The target is a zinc-ribbon domain protein, and the binder is an antibody Fv.

Target sequence: MFCFKCGAQLPDESMFCPKCGTKVQGDPVPASQTYTLTLDRASQVYVANPPIKVVIDGSIRLSVDNGKTEQVELAPGSHKIELAASFRSAKVDVDLQRDTLIRIGFSRLTGKLTTEVV

Starting heavy and light chains: VH: EVQLQQSGAELVRPGALVKLSCKASGFSISTRYMHWVKQRPEQGLEWIGWILAGLGARIYDPRFRGKASITADTSSNTAYLQLSSLTSEDAAVYYCATSEPVVDWYLEYWGQGTTLTVSA VL: DIQMTQSPSSLFASLGGKVTITCKASQDIENEVAWFQHKPGKGPRLLIHYASTLQPGIPSRFSGSGSGRDYSFSISNLEPEDIATYYCLQYSGLPTFGGGTKLEIK

Predicted structure:
Amino acid sequence: MFCFKCGAQLPDESMFCPKCGTKVQGDPVPASQTYTLTLDRASQVYVANPPIKVVIDGSIRLSVDNGKTEQVELAPGSHKIELAASFRSAKVDVDLQRDTLIRIGFSRLTGKLTTEVV
Amino acid sequence: EVQLQQSGAELVRPGALVKLSCKASGFSISTRYMHWVKQRPEQGLEWIGWILAGLGARIYDPRFRGKASITADTSSNTAYLQLSSLTSEDAAVYYCATSEPVVDWYLEYWGQGTTLTVSA
Amino acid sequence: DIQMTQSPSSLFASLGGKVTITCKASQDIENEVAWFQHKPGKGPRLLIHYASTLQPGIPSRFSGSGSGRDYSFSISNLEPEDIATYYCLQYSGLPTFGGGTKLEIK
Repeated sequence: MFCFKCGAQLPDESMFCPKCGTKVQGDPVPASQTYTLTLDRASQVYVANPPIKVVIDGSIRLSVDNGKTEQVELAPGSHKIELAASFRSAKVDVDLQRDTLIRIGFSRLTGKLTTEVV
Repeated sequence: EVQLQQSGAELVRPGALVKLSCKASGFSISTRYMHWVKQRPEQGLEWIGWILAGLGARIYDPRFRGKASITADTSSNTAYLQLSSLTSEDAAVYYCATSEPVVDWYLEYWGQGTTLTVSA
Repeated sequence: DIQMTQSPSSLFASLGGKVTITCKASQDIENEVAWFQHKPGKGPRLLIHYASTLQPGIPSRFSGSGSGRDYSFSISNLEPEDIATYYCLQYSGLPTFGGGTKLEIK
């Protein structure tokens, strides 16, 4: 197999690329072994509200607009979630052991990206 | 070298369930996004969702949550689209597609399409 | 959801002529737009990605341009094989297609 990030050739059973450290595969998990991560962004009418760009585990991209909810199915276990909008960013580590909701948005007081695992 | 071979046409009854297949060659489906796209004759193309089998991840367009289920079998290098509770609105041509790795989803390679007909 | 508004929905043009199709995104998509040709009985064919990058093997009479929210796709020196439906796709967020443009040549 080949690393999808750096192109290095790897043994077919590799979990991580030894050259760049990228996770190249998870446990070989059937579809029934996933939980839903929900990213819920309540509408903020009185604040500048750019889309929040989300990257999960360095590879999974999505974008959450103001007042929208996005869902992704992920394998059980630890996931690193990076959020960004304009010049603001946040990081959340989640141990996904059940369907999980994260509320995301901006603080009216500080303008920072906010996250709350529910 | 990259090729996506889809299963043959399906004729199904309303309320039934169908599972369409997309066999990949020239790459491993565990390392690429496998996308599904719906095309109805009078409506454009609609993106359904993707699976990244190597990381056990899936995303769906909200309009297809509850309708579509995307799975993969890495041992047979095949992605699947399951559609449930079929209605006439589900009659369409369904495509699988993929692109080079990284986060670029411009759907570089496409299967030939599978026609789904729903008849009473 | 990033929406793509594609115009026009249909076109008639003459052989050897030029046509231009536009897509407007509901937000800045940072050139993450692709253009496809779709003919009946075949899978869509990727022509252009990243707004203006022509795919290998695609004739140079196909072109794309734009930035921000506003993107254009053009075909010059129209040939009979260009009869097709054309789609834009944004991939800045979850992928969404434009409504399509049916090109007919008279």

The site in question spans strand residues K53, S59 to S63 and E70 to L74, along with neighboring loops. Numbering runs sequentially along each chain, and binder residues are marked heavy or light. The structures here are models, so every effect on binding is a prediction too. Each step is compared with the parent sequence, the best design so far, which initially has no reliable pose.

## Step 1: Heavy 58

Q: What does heavy R58->Q do in CDR-H2?

A: Predicted binding is reduced. The substitution removes a positive charge, but neither version docks reliably, so contacts cannot explain the result.

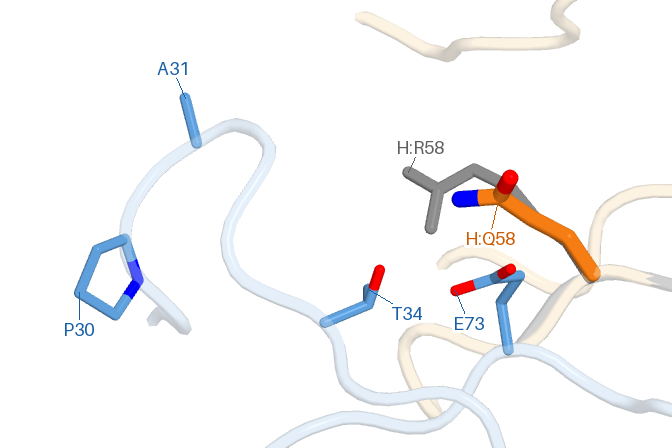
Heavy R58->Q near target P30, A31, T34 and E73, with the old side chain gray, the new one orange and target residues blue. Each close-up shows one of several predicted models, with close polar atoms joined by dashes; the text counts only contacts that most of the models share.

## Step 2: Light 91

Q: How does light Y91->F fare in CDR-L3?

A: Predicted binding is essentially unchanged. The ring, now without its hydroxyl, finds no lasting contact with the target.

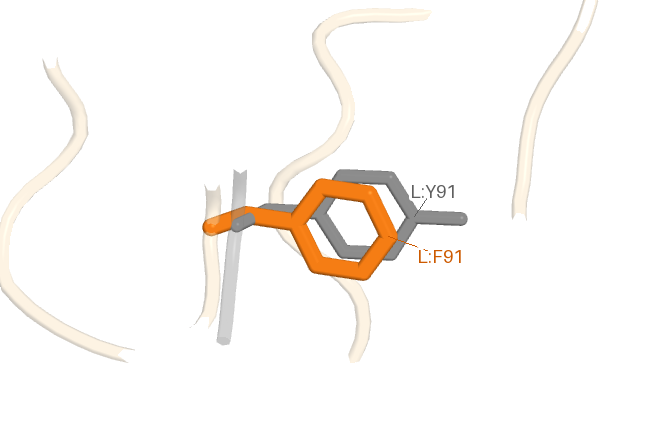
Light Y91->F, with no target residue near enough to draw.

## Step 3: Heavy 56

Q: What follows from heavy G56->R in CDR-H2?

A: Predicted binding is improved, and this becomes the parent sequence. A defined pose emerges, in which heavy R56 rests against target V29 and A75 and forms a backbone-to-backbone hydrogen bond with A75. The long side chain probably supplies an anchor that glycine cannot.

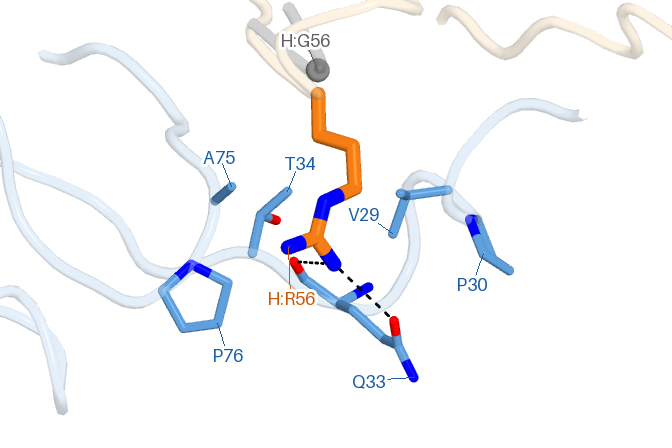
Heavy G56->R near target V29, Q33 and A75.

## Step 4: Heavy 55 and 58

Q: What about heavy L55->D and R58->A, both in CDR-H2?

A: The variant is a much poorer predicted binder, with no reliable pose. In the parent, heavy L55 lies against target F4, while heavy R58 holds target E73 through packing, a backbone hydrogen bond and a salt bridge. Losing either the hydrophobic contact or the charge pair could be responsible.

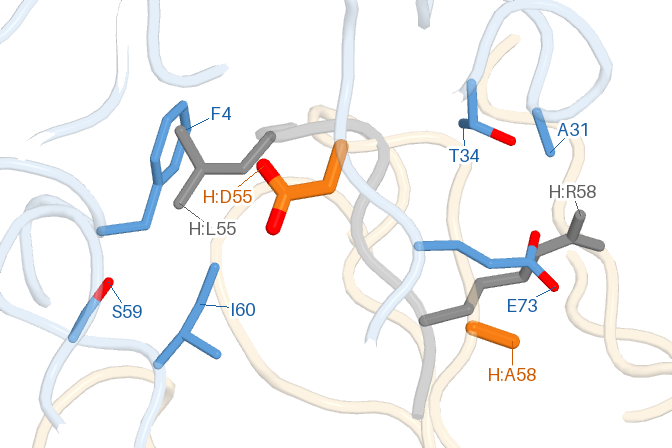
Heavy L55->D and R58->A laid onto the parent's pose, near target F4 and E73.

## Step 5: Three loops

Q: How do heavy L55->S (CDR-H2), heavy V102->E and D104->Q (CDR-H3), and light S92->I (CDR-L3) work together?

A: They give a better predicted binder, and all are carried forward. The pose shifts, and heavy Q104 hydrogen-bonds to the backbone of target R61, where aspartate had no stable contact.

Other contacts fade. Heavy 55 leaves target F4 and just grazes A75, while heavy 102 and R56 let go of target S59 and V29, respectively. Light 92 trades its hydrogen bond to target K53 for faint contact with K53 and S63. No single substitution can take the credit.

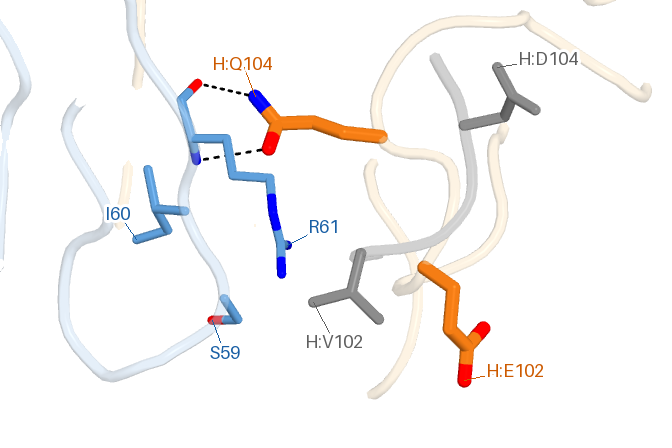
Heavy V102->E and D104->Q near target S59, I60 and R61, with the parent laid onto the variant's pose.

## Step 6: Heavy 33, 50, 58 and light 27

Q: What comes of heavy Y33->V (CDR-H1), heavy W50->M and R58->N (CDR-H2), and light Q27->D (CDR-L1)?

A: Predicted binding is sharply reduced, and the pose becomes uncertain. In the parent, heavy Y33 hydrogen-bonds to the backbone of target S59, heavy W50 covers I60, heavy R58 pairs with E73, and light Q27 brushes D65. With all of these altered, the cause cannot be singled out.

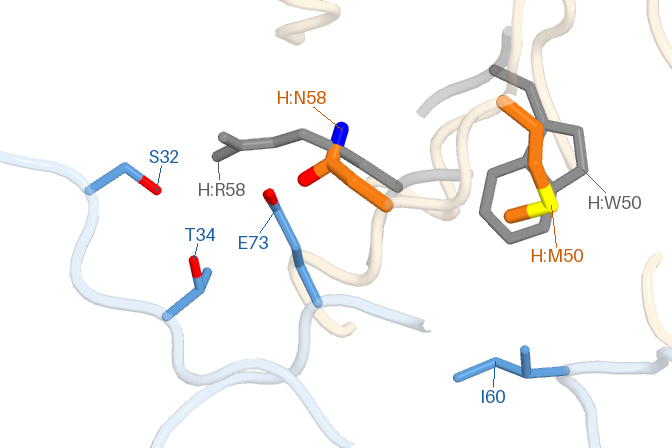
Heavy R58->N and W50->M near target T34, I60 and E73.

## Step 7: Heavy 56 and 57

Q: What happens with heavy R56->M and A57->R in CDR-H2?

A: This is a far poorer predicted binder that no longer docks reliably. Heavy R56 had packed against target S32 and hydrogen-bonded to the Q33 backbone, and methionine lacks its polar tip. Heavy A57 sat lightly against target I60, E73 and L74, where arginine may be too bulky.

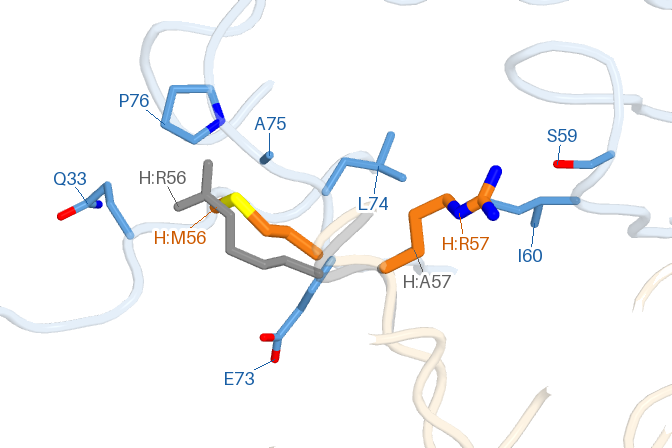
Heavy R56->M and A57->R laid onto the parent's pose, near target Q33, I60, E73 and L74.

## Step 8: Heavy 50

Q: What is the effect of heavy W50->V alone?

A: Predicted binding is greatly reduced. Valine loses the contact with target I60, and heavy Q104 loses its bond to R61. New contacts from heavy Y33 to the target I60 backbone and from light I92 to target K53 do not compensate. The broad tryptophan ring seems well suited to covering the hydrophobic I60.

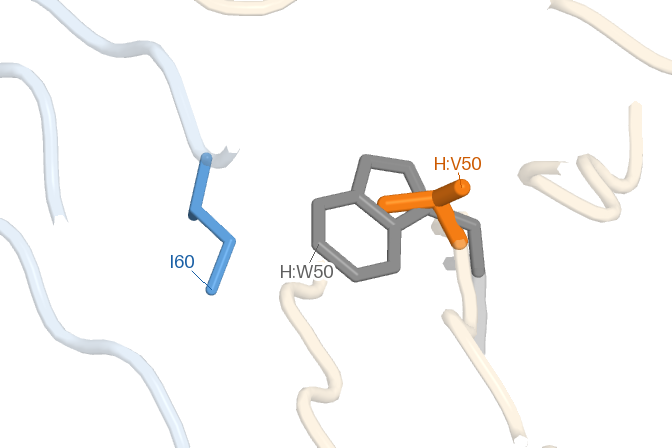
Heavy W50->V beside target I60.

## Step 9: Heavy 58 again

Q: And heavy R58->N by itself?

A: Here predicted binding is strongly reduced. Asparagine keeps the packing and backbone hydrogen bond with target E73, but cannot form the salt bridge. Heavy R56 also swaps its bond to target Q33 for one to A75. Positive charge probably matters here, consistent with the glutamine and alanine variants.

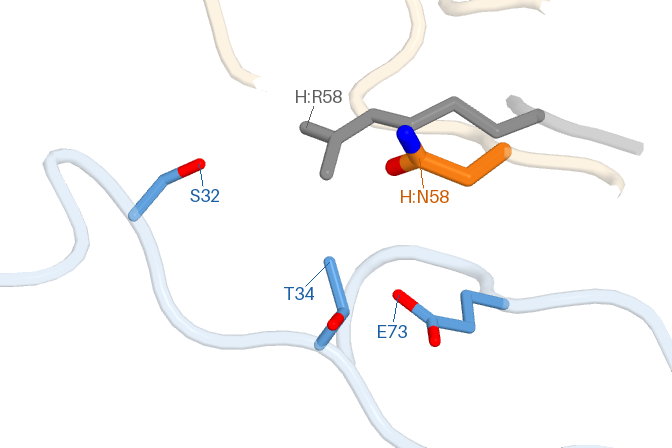
Heavy R58->N near target S32, T34 and E73.

## Step 10: Light 93

Q: What does light G93->L do in CDR-L3?

A: It makes a better predicted binder and joins the parent sequence. Glycine had no lasting contact, whereas leucine nestles against target P51, S63 and D65. Light I92 now packs against target P51 too, and light E32 forms a salt bridge with K53. Filling this space may settle the light chain onto the target.

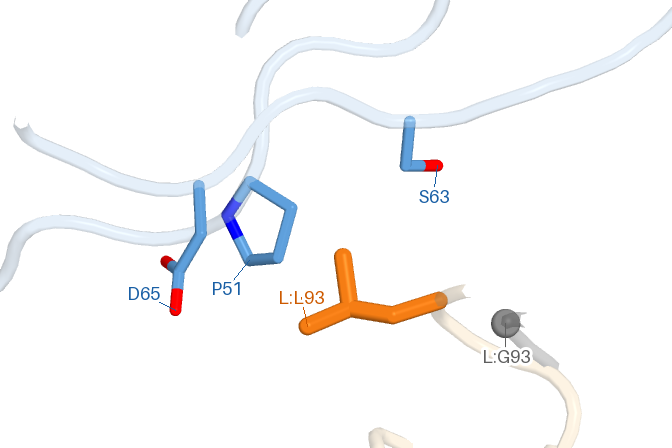
Light G93->L near target P51, S63 and D65.

## Step 11: Heavy 33 and 101

Q: How do heavy Y33->F (CDR-H1) and P101->I (CDR-H3) fare?

A: Predicted binding is improved, and both are kept. Phenylalanine gives up tyrosine's hydrogen bond to the target S59 backbone, while isoleucine packs against S59, which proline only skimmed. Heavy R56 gains contact with target A31, and heavy I59 leaves L62. Closer packing may outweigh the lost bond, though neither substitution is tested alone.

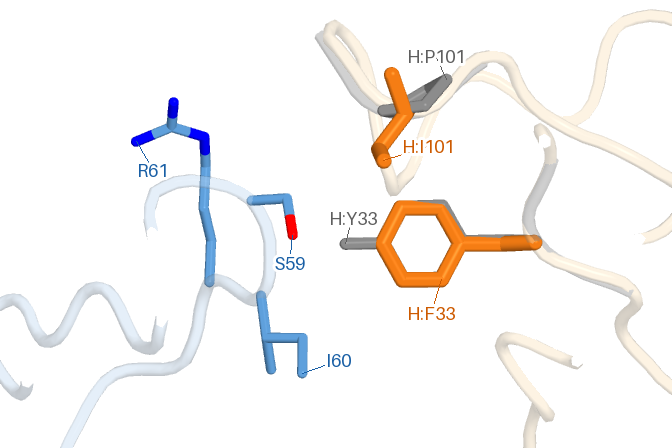
Heavy Y33->F and P101->I near target S59, I60 and R61.

## Step 12: Heavy 55 and 102

Q: What about heavy S55->F (CDR-H2) with E102->N (CDR-H3)?

A: Predicted binding stays about level, so neither is kept. Serine grazed target I60 and A75, whereas phenylalanine lies against D57, S59 and I60. Heavy I59 regains target L62, but heavy R56 loses A31 and heavy 102 loses its slight touch on R61. Gains and losses may cancel.

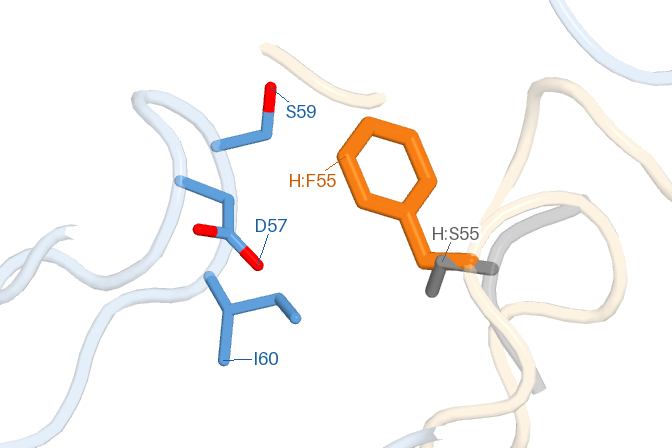
Heavy S55->F near target D57, S59 and I60, with the parent laid onto the variant's pose.

## Step 13: Light 30

Q: What does light E30->Q do in CDR-L1?

A: Predicted binding is largely unchanged, and the parent stays. Glutamate only brushed target P50, P51 and K53, and glutamine brushes just P50, while heavy I59 picks up target L62. This peripheral charge appears dispensable.

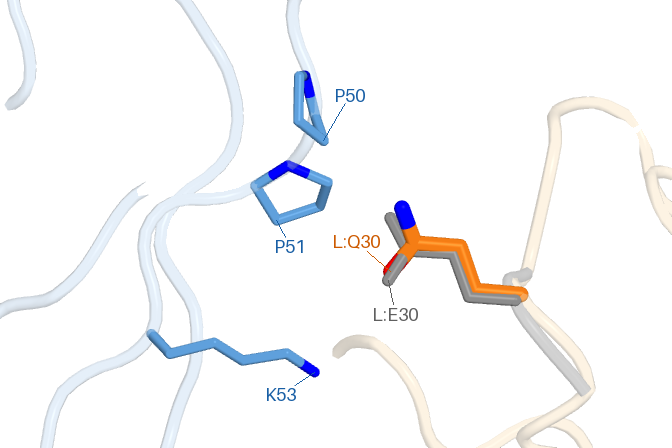
Light E30->Q near target P50, P51 and K53.

## Step 14: Heavy 33, 52, 59 and light 27

Q: What follows from heavy F33->M, heavy L52->F and I59->T (CDR-H2), and light Q27->D?

A: The result is a poorer predicted binder. Heavy T59 keeps contact with target V72, and both it and heavy R65 gain hydrogen bonds to Q71. Heavy 33 remains marginal, and heavy 52 loses its slight contact with target S59 and I60. Light 27 loses its hydrogen bond to target D65, perhaps because the aspartates repel, though that substitution is not isolated.

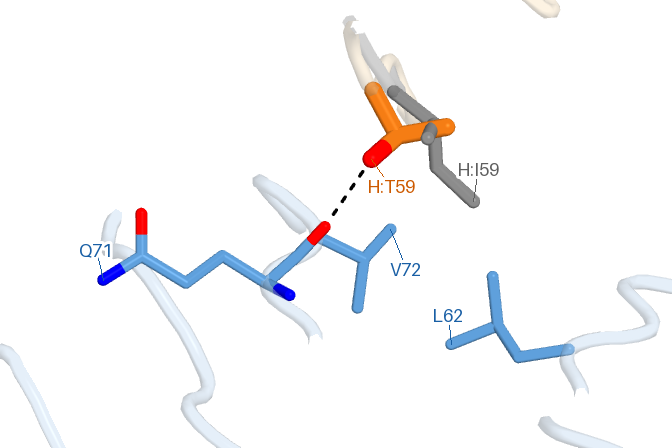
Heavy I59->T near target L62, Q71 and V72.

## Step 15: Light 92

Q: How does light I92->L compare?

A: Predicted binding is about the same, so isoleucine stays. Both isomers pack against target P51 and hydrogen-bond to S63 through their backbone. A new salt bridge from light E30 to target K53 brings no evident benefit.

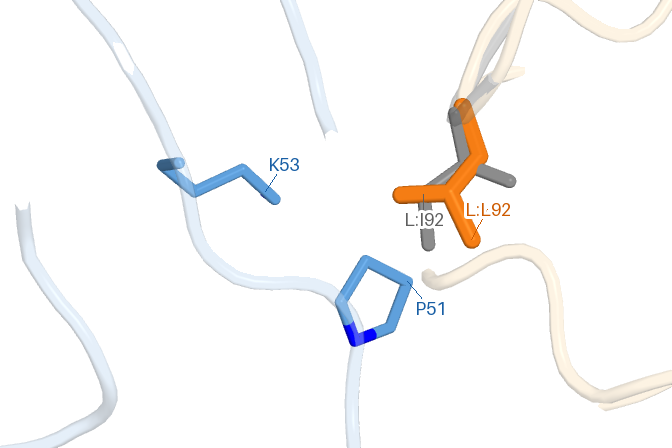
Light I92->L near target P51 and K53.

## Step 16: Heavy 57 and light 32, 92, 94

Q: What comes of heavy A57->D with light E32->D (CDR-L1), I92->L and L94->I (CDR-L3)?

A: Predicted binding is much reduced. Heavy D57 keeps contact with target I60 and adds L74 and a bond to the A75 backbone, but sits near the target's own negative D57. The shorter light D32 loses the K53 salt bridge, light 92 leaves P51, and light 94 still just grazes E70.

Heavy R56 also releases target S32 and Q33, and new bonds from heavy R65 to Q71 and light E30 to K53 do not compensate. Since light I92->L is neutral alone, repulsion and the lost salt bridge are plausible causes.

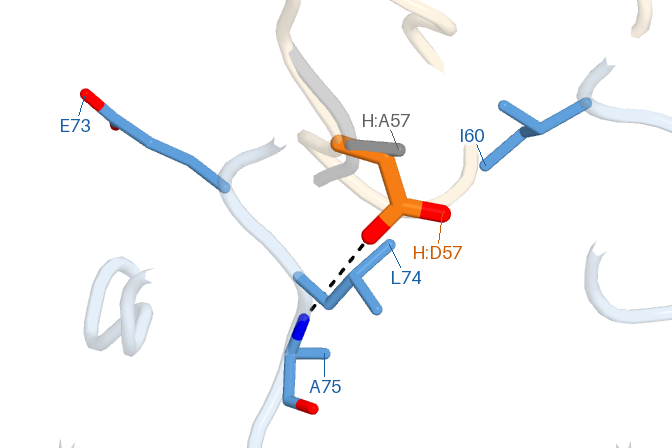
Heavy A57->D near target I60, L74 and A75, with the parent laid onto the variant's pose.

## What the target wants

The best design comes from step 11, a far better predicted binder than the start, with a confidently modeled interface. It carries heavy Y33->F, L55->S, G56->R, P101->I, V102->E and D104->Q, plus light S92->I and G93->L.

Final sequences: VH: EVQLQQSGAELVRPGALVKLSCKASGFSISTRFMHWVKQRPEQGLEWIGWILAGSRARIYDPRFRGKASITADTSSNTAYLQLSSLTSEDAAVYYCATSEIEVQWYLEYWGQGTTLTVSA VL: DIQMTQSPSSLFASLGGKVTITCKASQDIENEVAWFQHKPGKGPRLLIHYASTLQPGIPSRFSGSGSGRDYSFSISNLEPEDIATYYCLQYILLPTFGGGTKLEIK

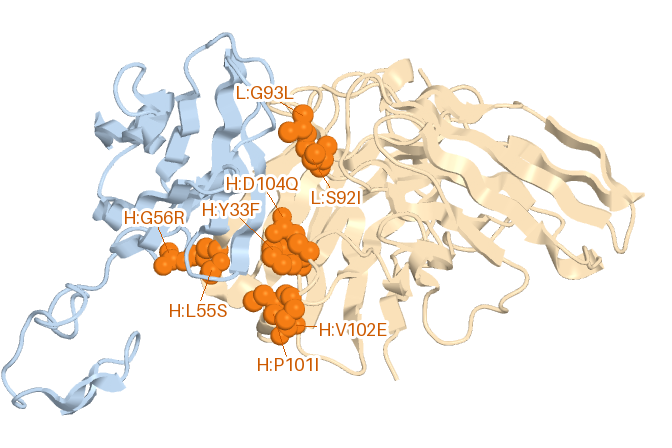
The final complex, with the target pale blue, the binder pale orange and substituted side chains as orange spheres.

The predictions favor a CDR-H2 anchor: arginine at heavy 56 along target A31 to Q33 and A75, arginine at heavy 58 paired with E73, and tryptophan at heavy 50 over I60. Heavy A57 and I59 pack against target I60 and V72, while heavy I101 and Q104 meet S59 and R61.

On the light chain, they favor aliphatic side chains at 92 and 93 against target P51, a glutamate at 32 long enough to reach K53, and a neutral hydrogen-bonding residue at 27 facing D65.

They argue against shrinking heavy W50 or neutralizing heavy R58. Less certainly, since these substitutions come only in groups, they disfavor large or charged residues at heavy 57 and an acid facing target D65.